The only aromatic side chain in this binding site is a tyrosine, set on a helix beside an arginine. Around it lie small polar residues, a nonpolar patch and several positive charges, the last mostly on a nearby strand and loop. The target is the putative HTH-type transcriptional regulator GBAA_1941/BAS1801, from Alphaproteobacteria; the sequence used may be a single domain of it. The binder is a 70-residue minibinder.

Target sequence: MSDKTPIHDLLGRIKEHWPTADTAETDIVFMILRLQDLIRINTESVLDDFDLSHASFEVLVALRARPEPRQLTPTELYRSALLSSGGTTKILIQLESRGLIERIANPSDGRSKIVRLTDAGAALVETAMTDVMACDRSFFTNIEDPSGLSNLRATLFDALHDLER

Starting binder sequence: SSSYYTPEQELEIHFEEKFLEFYDLLNVKDPNFSENMKKLARKEFKDEDILQRFIDLIDDVPKDDFFKLQ

Backbone model:
């Protein structure tokens, strides 16, 4: 990560030597990809203090975001943002062994168990989220325009809403 | 929503679902756990290449530090 060419230097070289690729859309895509990398590294460092991988944190967040009872089926979890590799089942078993989730009978399907966030899981993810949020704020402290952050959020929301329809 | 995922990703989801289903039917502390998982897998997966891929997941259980705590 720290080895990478600063993104402004890369975009400047594209502007000078590859002008047909110099577009606002190209710039934004490169910047988003770089921000994704930086955010992931810093978030993983925060989560390490809680013995959470990014994927296990996402499971707990997905559950915490539900109204009470904070639960999802395993299929809902497998098909969520956590589908990146064959590791979600292991994450569920690990979180259950730590008492952060429980797996309970599914009255609608006897072959599967519902995944529910425990009180301990809720307390842990709420504390971890506080630290992640402090980390998140640090990425945006240099935005000087008072409305800059809310304009960015609105723009990203609109773009994603259309793409995920 | 199945159109959202590639056929390979759908297979991975299916593997996750079946692994958890079989894991729940068995006891990971049973000395026969891996063999019993393989018996279930042979009933489930008829394509030899797909079956071997699932068996590889089963064989990783004893090597995984997380499962050693169980």

The tyrosine is the target's Tyr78, and its neighbor is Arg79. The nonpolar patch includes Leu92 and Ile93, and the positive charges are Lys90, Arg103, Arg111 and Lys113. The starting binder meets this surface mainly with its first helix: Glu10 pairs with the target's Arg79, Glu16 hydrogen-bonds around Tyr78 and Thr89, and Asp24 pairs with Arg103. Its third helix adds Asp64 and Phe66 near the target's Lys90 and Ile93. Each step below is compared with the current lead, the best design up to that point. All poses and effects here are computed by a structure prediction model, and real binding may differ.

## Step 1: Tyr5Met/Glu16Leu/Phe66Ile

When Tyr5Met/Glu16Leu/Phe66Ile is modeled, the complex with the target is predicted to be essentially unaffected, and the starting design stays the current lead. Tyr5, in the N-terminal loop, gives up a hydrogen bond to the backbone of the target's Arg79, though Met5 still touches that residue. On helix 1, Glu16 trades its hydrogen bonds for Leu16 contacts with the target's Pro74, Thr88 and Thr89. On helix 3, Ile66 keeps only Ile93 of the three residues Phe66 covers. The pose also shifts, and Glu10 loses its salt bridge with Arg79. Gains and losses may simply offset each other.

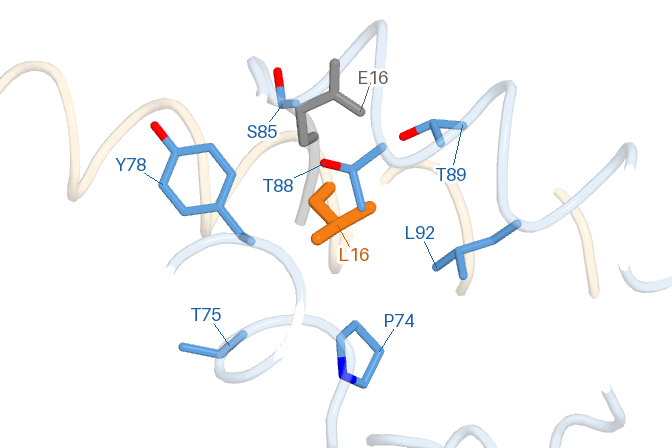
The Glu16Leu replacement, with the old side chain in gray, the new one in orange and target residues including Pro74, Thr88 and Thr89 in blue. These views use one predicted model apiece and draw its polar contacts as dashes; some don't hold up in repeat predictions, and the text doesn't count them.

## Step 2: Glu10Ala/Glu17Asp/Phe67Leu

Introducing Glu10Ala/Glu17Asp/Phe67Leu is predicted to lower binding to the target greatly, so the lead is unchanged. On helix 1, Glu10 forms a salt bridge with the target's Arg79, while Glu17 hydrogen-bonds to Thr75 and rests against Tyr78. Phe67, on helix 3, has only a marginal contact with Ile93. The model cannot place this variant with confidence, so its new contacts are unknown. Alanine removes a negative charge facing Arg79, and aspartate is shorter than glutamate; either may contribute, but the three replacements are not separated.

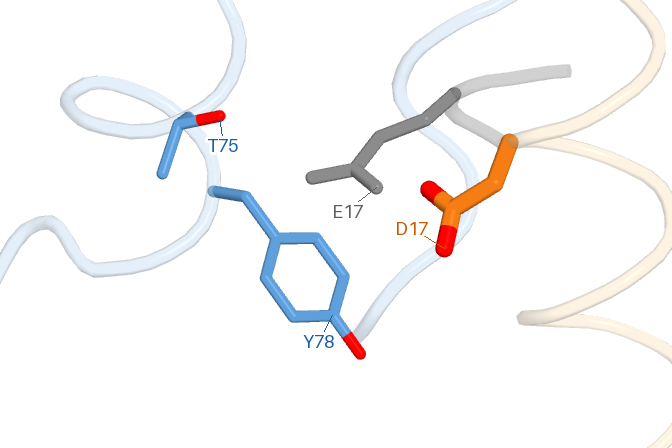
The Glu17Asp replacement beside the target's Thr75 and Tyr78.

## Step 3: Glu16Leu/Lys18Arg/Leu57Phe

Adding Glu16Leu/Lys18Arg/Leu57Phe to the binder should make predicted binding tighter, by a clear margin, and this design becomes the current lead. Leu16 again exchanges polar contacts for packing on the target's Pro74, Thr88 and Thr89. Elsewhere on helix 1, Lys18 merely sits near Arg111, a like charge; Arg18 is no less positive, but it hydrogen-bonds to that residue's backbone and lies against it. On helix 3, Leu57 has no steady contact, whereas Phe57 covers Ser85 and Gly86. The likely benefit is added contact area, although the pose shifts and the salt bridge from Glu10 to Arg79 is lost. The share of each replacement is unknown.

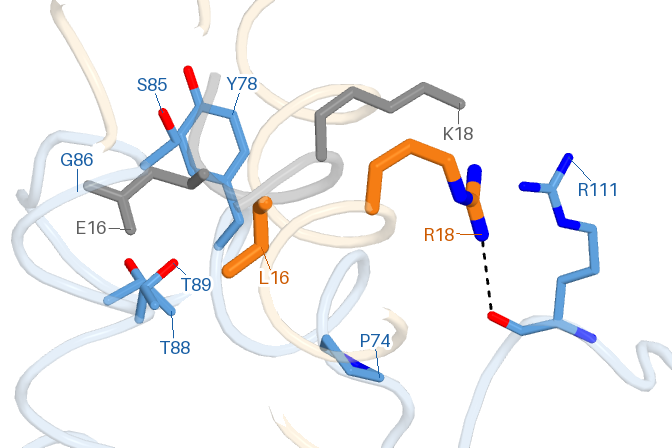
The Glu16Leu and Lys18Arg replacements, with the target's Pro74, Thr88, Thr89 and Arg111 among the residues drawn.

## Step 4: Glu21Ala

It would seem that Glu21Ala leaves predicted affinity for the target much lower, and the current lead stands. Glu21, on helix 1, packs against the target's Arg111 and forms a salt bridge with it. Alanine is small and uncharged, so it can supply neither the charge nor the reach. No reliable pose emerges for the variant, but as the only replacement made, it points to Glu21 as important. The loss of charge pairing with Arg111 is the likely reason.

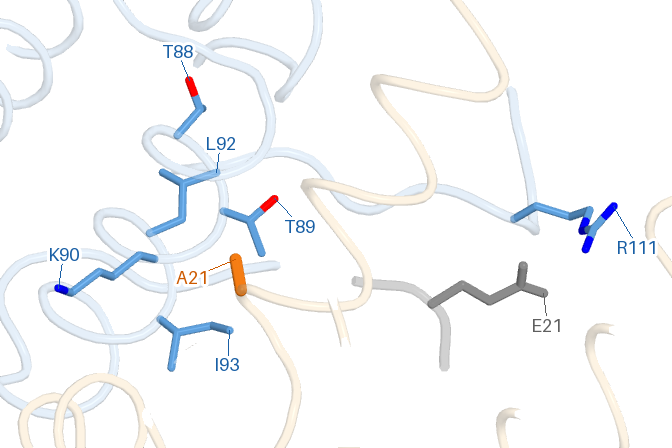
The Glu21Ala variant laid onto the current lead's pose, near the target's Arg111.

## Step 5: Glu12Lys

When Glu12Lys is modeled, the complex with the target is predicted to be strongly destabilized, and the lead does not change. Glu12 is on helix 1, where its side chain hydrogen-bonds to the target's Tyr78 and its backbone hydrogen-bonds to Ser85. Lysine reverses the charge, and the model no longer settles on a dependable arrangement. The loss of the glutamate's bond to Tyr78 is a plausible cause, and here a single replacement carries the whole effect.

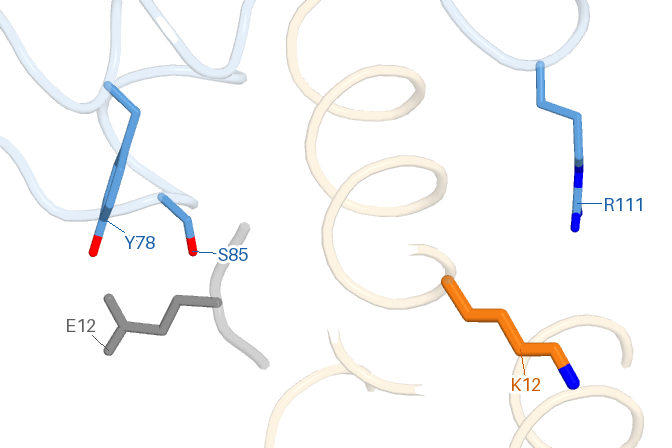
The Glu12Lys variant laid onto the current lead's pose, with the target's Tyr78 and Ser85.

## Step 6: Glu44Gln

Introducing Glu44Gln is predicted to lower binding to the target greatly, so the design from Step 3 remains the lead. Glu44, on helix 2, makes a salt bridge with the target's Arg111, the same arginine that Glu21 engages from helix 1. Glutamine is nearly the same size and still polar, but it is neutral. The variant's pose is uncertain, yet so conservative a change suggests that the negative charge itself matters at this position.

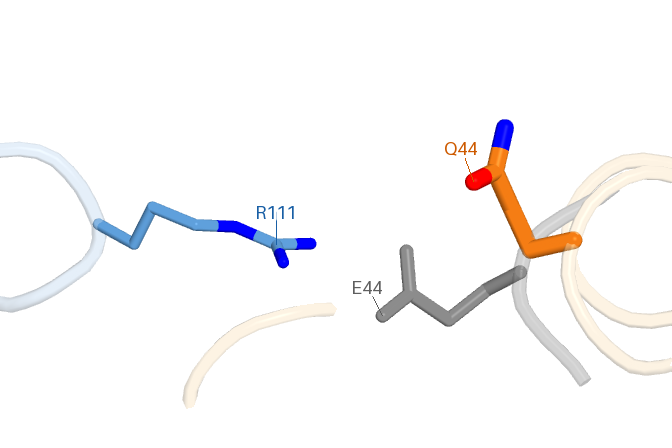
The Glu44Gln variant laid onto the current lead's pose, opposite the target's Arg111.

## Step 7: Gln9Glu/Val28Pro/Lys68Thr

Adding Gln9Glu/Val28Pro/Lys68Thr to the binder should make predicted binding clearly tighter, and the result is the new current lead. The contacts do not explain why. At position 9, on helix 1, both glutamine and glutamate only graze the target's Tyr78. Position 28, in a loop, and position 68, on helix 3, have no steady contact with the target before or after the change. The gain therefore belongs to the group and cannot be assigned to any one member.

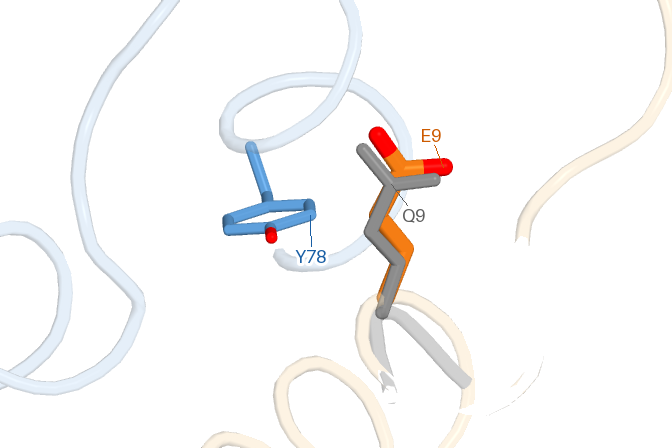
The Gln9Glu replacement at the edge of the target's Tyr78.

## Step 8: Leu16Gln/Lys43Asp/Gln52Glu

It would seem that Leu16Gln/Lys43Asp/Gln52Glu leaves predicted affinity for the target lower, a plain loss, and the Step 7 design stays in front. Leu16 packs on the target's Pro74, Thr88 and Thr89, while Gln16 has only loose contact there and with Leu92. Positions 43 and 52, on helices 2 and 3, touch nothing steadily in either version. Glu12 also loses its hydrogen bond to Tyr78, and Glu17 comes close to the target's Asp109, a like charge. Glutamine's polarity probably suits this nonpolar contact less well, though the other two replacements are not ruled out.

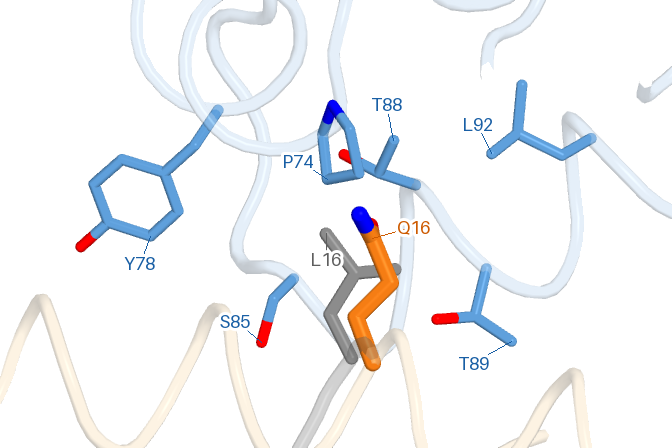
The Leu16Gln replacement among target residues including Pro74, Thr88, Thr89 and Leu92.

## Step 9: Glu12Met/Ile13Leu/Asp24Gln

When Glu12Met/Ile13Leu/Asp24Gln is modeled, the complex with the target is predicted to be strongly destabilized, and the lead holds. All three positions are on helix 1. Glu12 hydrogen-bonds to the target's Tyr78, Ile13 packs on Thr75 and Tyr78, and Asp24 forms salt bridges with Arg103 and Lys113. What replaces these contacts cannot be read, because the variant has no trustworthy pose. Two negative charges disappear together, which may be the larger problem, but the step does not isolate either.

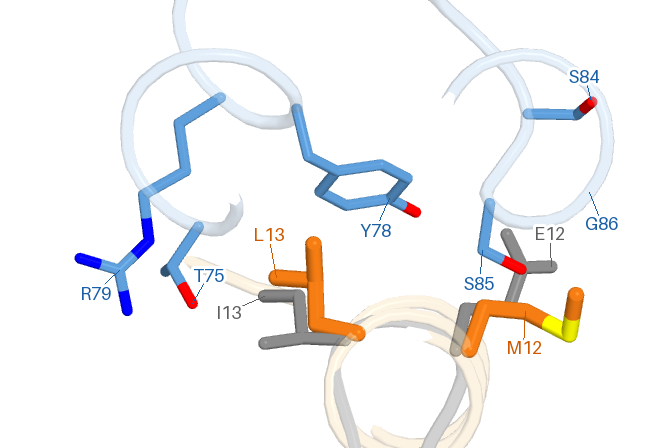
The Glu12Met and Ile13Leu variant laid onto the current lead's pose, with the target's Thr75, Tyr78 and Ser85 among the residues drawn.

## Step 10: Glu17Thr/Glu21Tyr/Phe57Asn

Introducing Glu17Thr/Glu21Tyr/Phe57Asn is predicted to lower binding to the target greatly, leaving the lead in place. Glu17 packs on the target's Pro74 and hydrogen-bonds to Thr75 and Ser112; Glu21 pairs with Arg111; Phe57 covers Ser85 and Gly86. The replacements remove two negative charges and one large aromatic ring, and the model finds no clear binding arrangement. Losing the charge opposite Arg111 is a likely contributor, in line with Glu21Ala, but the other two changes may matter as well.

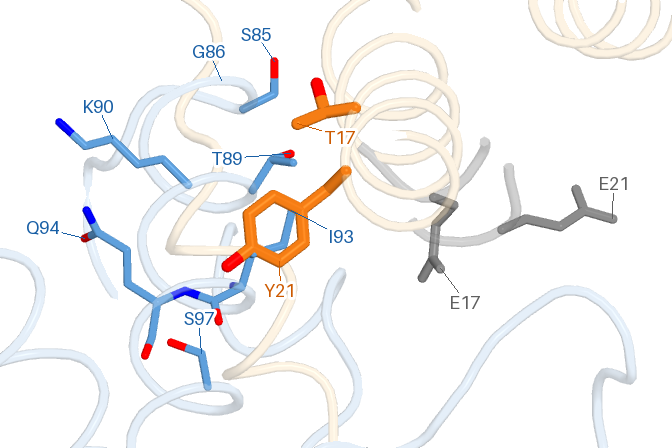
The Glu17Thr and Glu21Tyr variant laid onto the current lead's pose, with target residues including Ser85, Thr89 and Ile93.

## Step 11: Asp24Lys/Phe57Leu/Pro62Asp

Adding Asp24Lys/Phe57Leu/Pro62Asp to the binder should make predicted binding much weaker, and the lead is kept. Asp24 pairs with the target's Arg103 and Lys113, so lysine would set a positive charge against two others. On helix 3, Phe57 gives way to a smaller side chain beside Ser85 and Gly86, and Pro62, which packs on Lys90, becomes an acid. The variant's own contacts are unresolved. Charge repulsion at position 24 is a reasonable suspect, not an isolated cause.

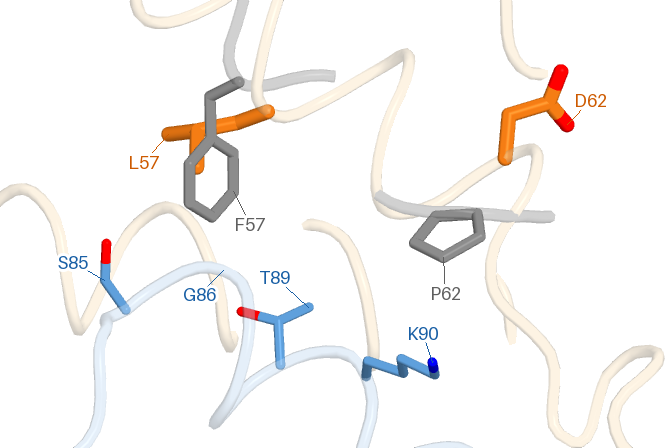
The Phe57Leu and Pro62Asp variant laid onto the current lead's pose, near the target's Ser85, Gly86 and Lys90.

## Step 12: Glu12Ile/Glu44Leu/Phe57Ala

It would seem that Glu12Ile/Glu44Leu/Phe57Ala leaves predicted affinity for the target much lower, so the lead is again retained. The changes take away the Glu12 hydrogen bond to the target's Tyr78, the Glu44 salt bridge with Arg111 and most of the Phe57 side chain over Ser85 and Gly86. The model offers no firm pose. Neither isoleucine nor leucine can replace an acid's charge, which fits the losses seen when positions 12 and 44 are changed singly. The effect of Phe57Ala remains hidden within the group.

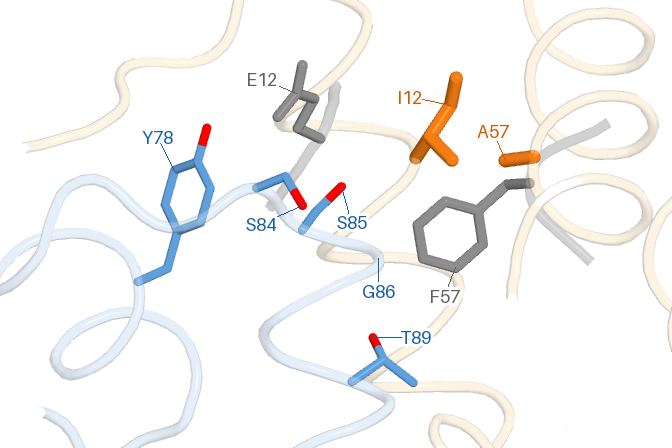
The Glu12Ile and Phe57Ala variant laid onto the current lead's pose, with the target's Tyr78, Ser85 and Gly86 among the residues drawn.

## Step 13: Pro62Ile

When Pro62Ile is modeled, the complex with the target is predicted to be clearly stabilized, and this design becomes the current lead. Pro62, on helix 3, packs on the target's Lys90; Ile62 has no steady contact at all. The visible gains are nearby: Val61 now packs on Thr89, and the backbone of Glu12 hydrogen-bonds to Ser85. Asp65, meanwhile, loses its packing on Lys90. The benefit seems indirect, and the contacts account for it only in part.

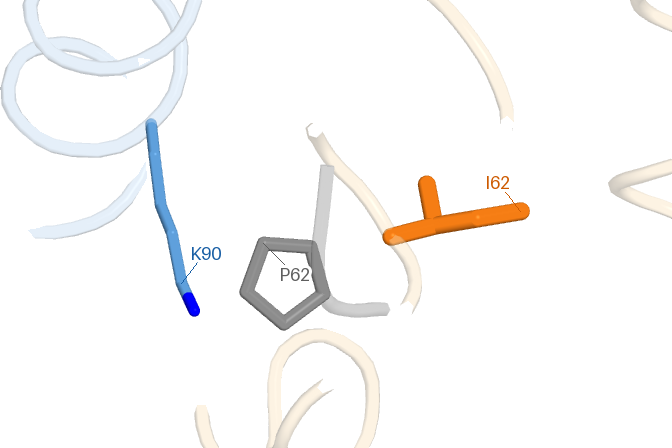
The Pro62Ile replacement near the target's Lys90.

## Step 14: Tyr5Glu/Glu17Gly/Glu21Lys

Introducing Tyr5Glu/Glu17Gly/Glu21Lys is predicted to lower binding to the target greatly, and the lead stays with Step 13. Glu5 does gain a salt bridge with the target's Arg79. Against that, Gly17 loses contact with Pro74, Thr75 and Ser112, and Lys21 no longer engages Arg111. Arg18 also drops its contacts with Arg111. A positive side chain at position 21 probably repels that arginine, though the glycine may share the blame.

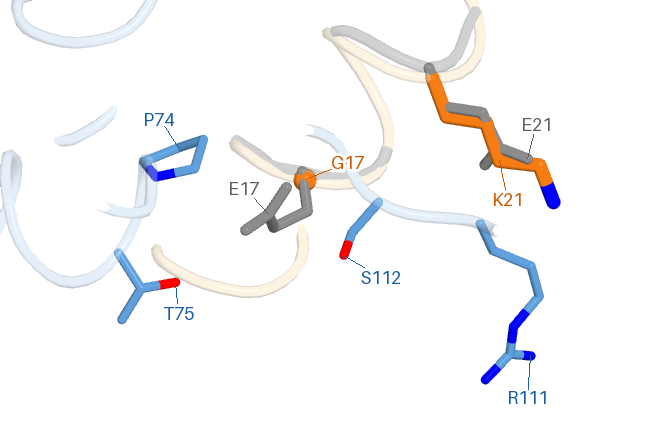
The Glu17Gly and Glu21Lys replacements, with the target's Pro74, Thr75, Arg111 and Ser112.

## Step 15: Tyr5Gln

Adding Tyr5Gln to the binder should make predicted binding no different, so the lead keeps its tyrosine. Tyr5 packs on the target's Thr75 and Arg79; Gln5 retains only Arg79. Small contacts appear elsewhere, from Glu9 to Tyr78 and from Leu20 to Arg103. As a single replacement, this suggests that the loop position does not depend on an aromatic ring.

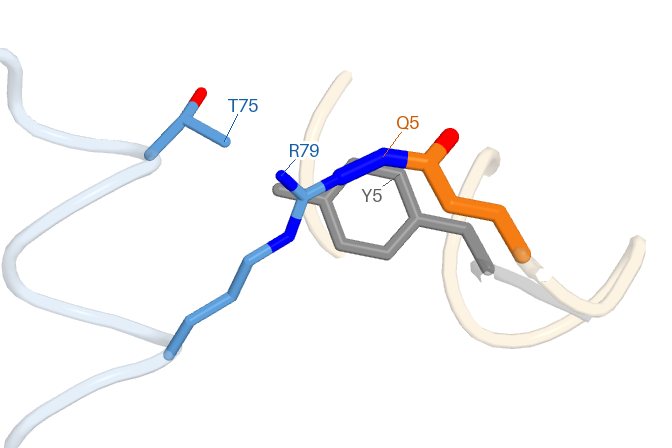
The Tyr5Gln replacement beside the target's Thr75 and Arg79.

## Step 16: Asp65Val

It would seem that Asp65Val leaves predicted affinity for the target clearly higher, and the variant becomes the current lead. Asp65, on helix 3, barely reaches the target's Lys90. Val65 packs on Lys90, Ile93 and Gln94, and neighboring Asp64 gains packing on Lys90. Some contacts from Leu20, Val61 and Phe66 are given up. A nonpolar side chain likely suits the surface around Ile93 better than a charged one.

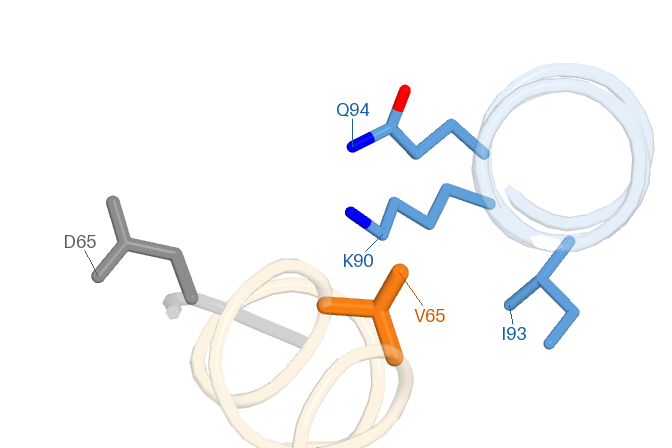
The Asp65Val replacement, with the old binder laid onto the new pose, near the target's Lys90, Ile93 and Gln94.

## Step 17: Tyr5Phe/Arg18Lys/Leu51Tyr

When Tyr5Phe/Arg18Lys/Leu51Tyr is modeled, the complex with the target is predicted to be strongly destabilized, and the Step 16 design remains the lead. Phe5 actually touches more of the target, adding Thr75 and Tyr78 to Arg79. Lys18 stays near Arg111 but loses the hydrogen bond and packing that Arg18 provides. Position 51, on helix 3, has no steady contact either way. The salt bridge from Glu44 to Arg111 also vanishes, so weakened contact with that arginine is the likeliest reason, with no single replacement isolated.

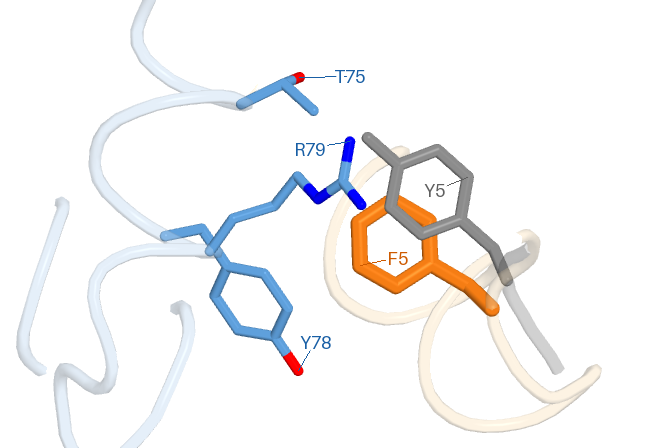
The Tyr5Phe replacement beside the target's Thr75, Tyr78 and Arg79.

## Step 18: Tyr5Gly/Leu16Tyr/Arg18Ser

Introducing Tyr5Gly/Leu16Tyr/Arg18Ser is predicted to lower binding to the target greatly, and the lead is not replaced. Tyr16 makes more contacts than Leu16, reaching Tyr78, Ser85 and Leu92 as well as Pro74, Thr88 and Thr89. Yet Ser18 scarcely meets Arg111, Gly5 scarcely meets Arg79, and Glu17 loses its hydrogen bonds to Thr75 and Ser112. Serine is probably too short to replace arginine's contacts, while the bulkier Tyr16 may disturb its surroundings.

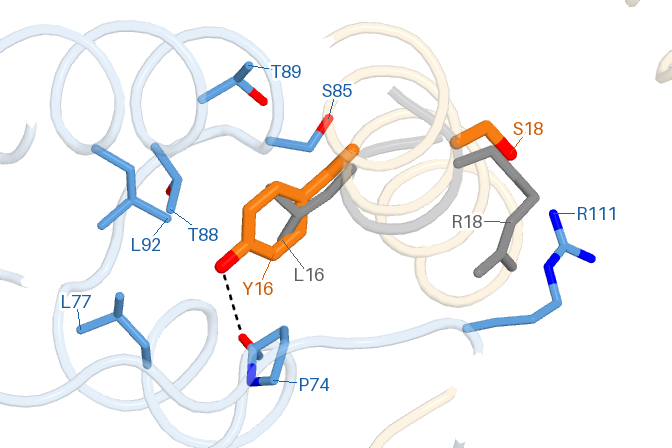
The Leu16Tyr and Arg18Ser replacements, with target residues including Pro74, Thr88, Leu92 and Arg111.

## The overall best design

The design from Step 16 is the overall best, with predicted binding far stronger than that of the start. It carries Gln9Glu, Glu16Leu, Lys18Arg, Val28Pro, Leu57Phe, Pro62Ile, Asp65Val and Lys68Thr.

Final binder sequence: SSSYYTPEEELEIHFLERFLEFYDLLNPKDPNFSENMKKLARKEFKDEDILQRFIDFIDDVIKDVFFTLQ

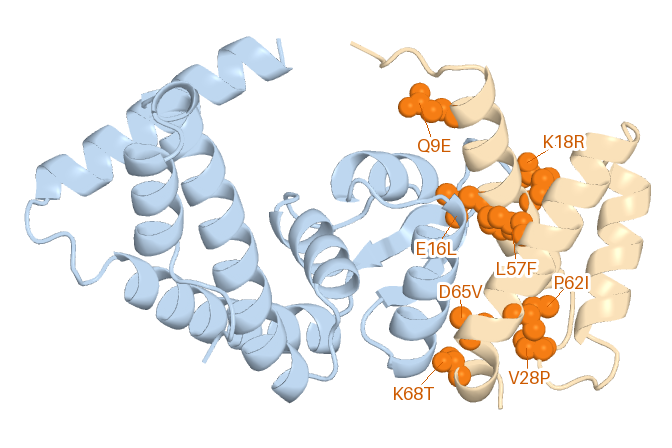
The whole final complex, with the target in pale blue, the binder in pale orange and the side chains that differ from the start shown as orange spheres.

## What this target wants from a binder

The predictions favor a first helix that presents acids to the target's polar and positive residues. Glu12 facing Tyr78 and Glu21 facing Arg111 have the firmest support, since changing either alone is predicted to cost a great deal. Glu44, on helix 2, belongs with them: even neutral glutamine is predicted to fail there. Glu17, near Thr75 and Ser112, and Asp24, near Arg103 and Lys113, also look worth keeping, but they were changed only in groups.

Between these acids, the predictions favor a mid-sized nonpolar side chain at position 16, against Pro74 and Thr88. Leucine appears in both a neutral and an improved group, while the groups carrying glutamine or tyrosine do worse. Arginine looks best at position 18, where it reaches the backbone of Arg111 despite the like charge; this too rests on grouped changes.

On helix 3, valine at position 65 has direct support for covering Lys90, Ile93 and Gln94, and isoleucine at position 62 helps without touching the target. Phenylalanine at position 57, over Ser85 and Gly86, is favored more tentatively. Position 5 tolerates glutamine, so it is a poor place to seek large gains.

The main thing to avoid is neutralizing or reversing the acids that face Arg111. Extra contacts are no safeguard either: Phe5 and Tyr16 both touch more of the target, in groups predicted to bind far worse.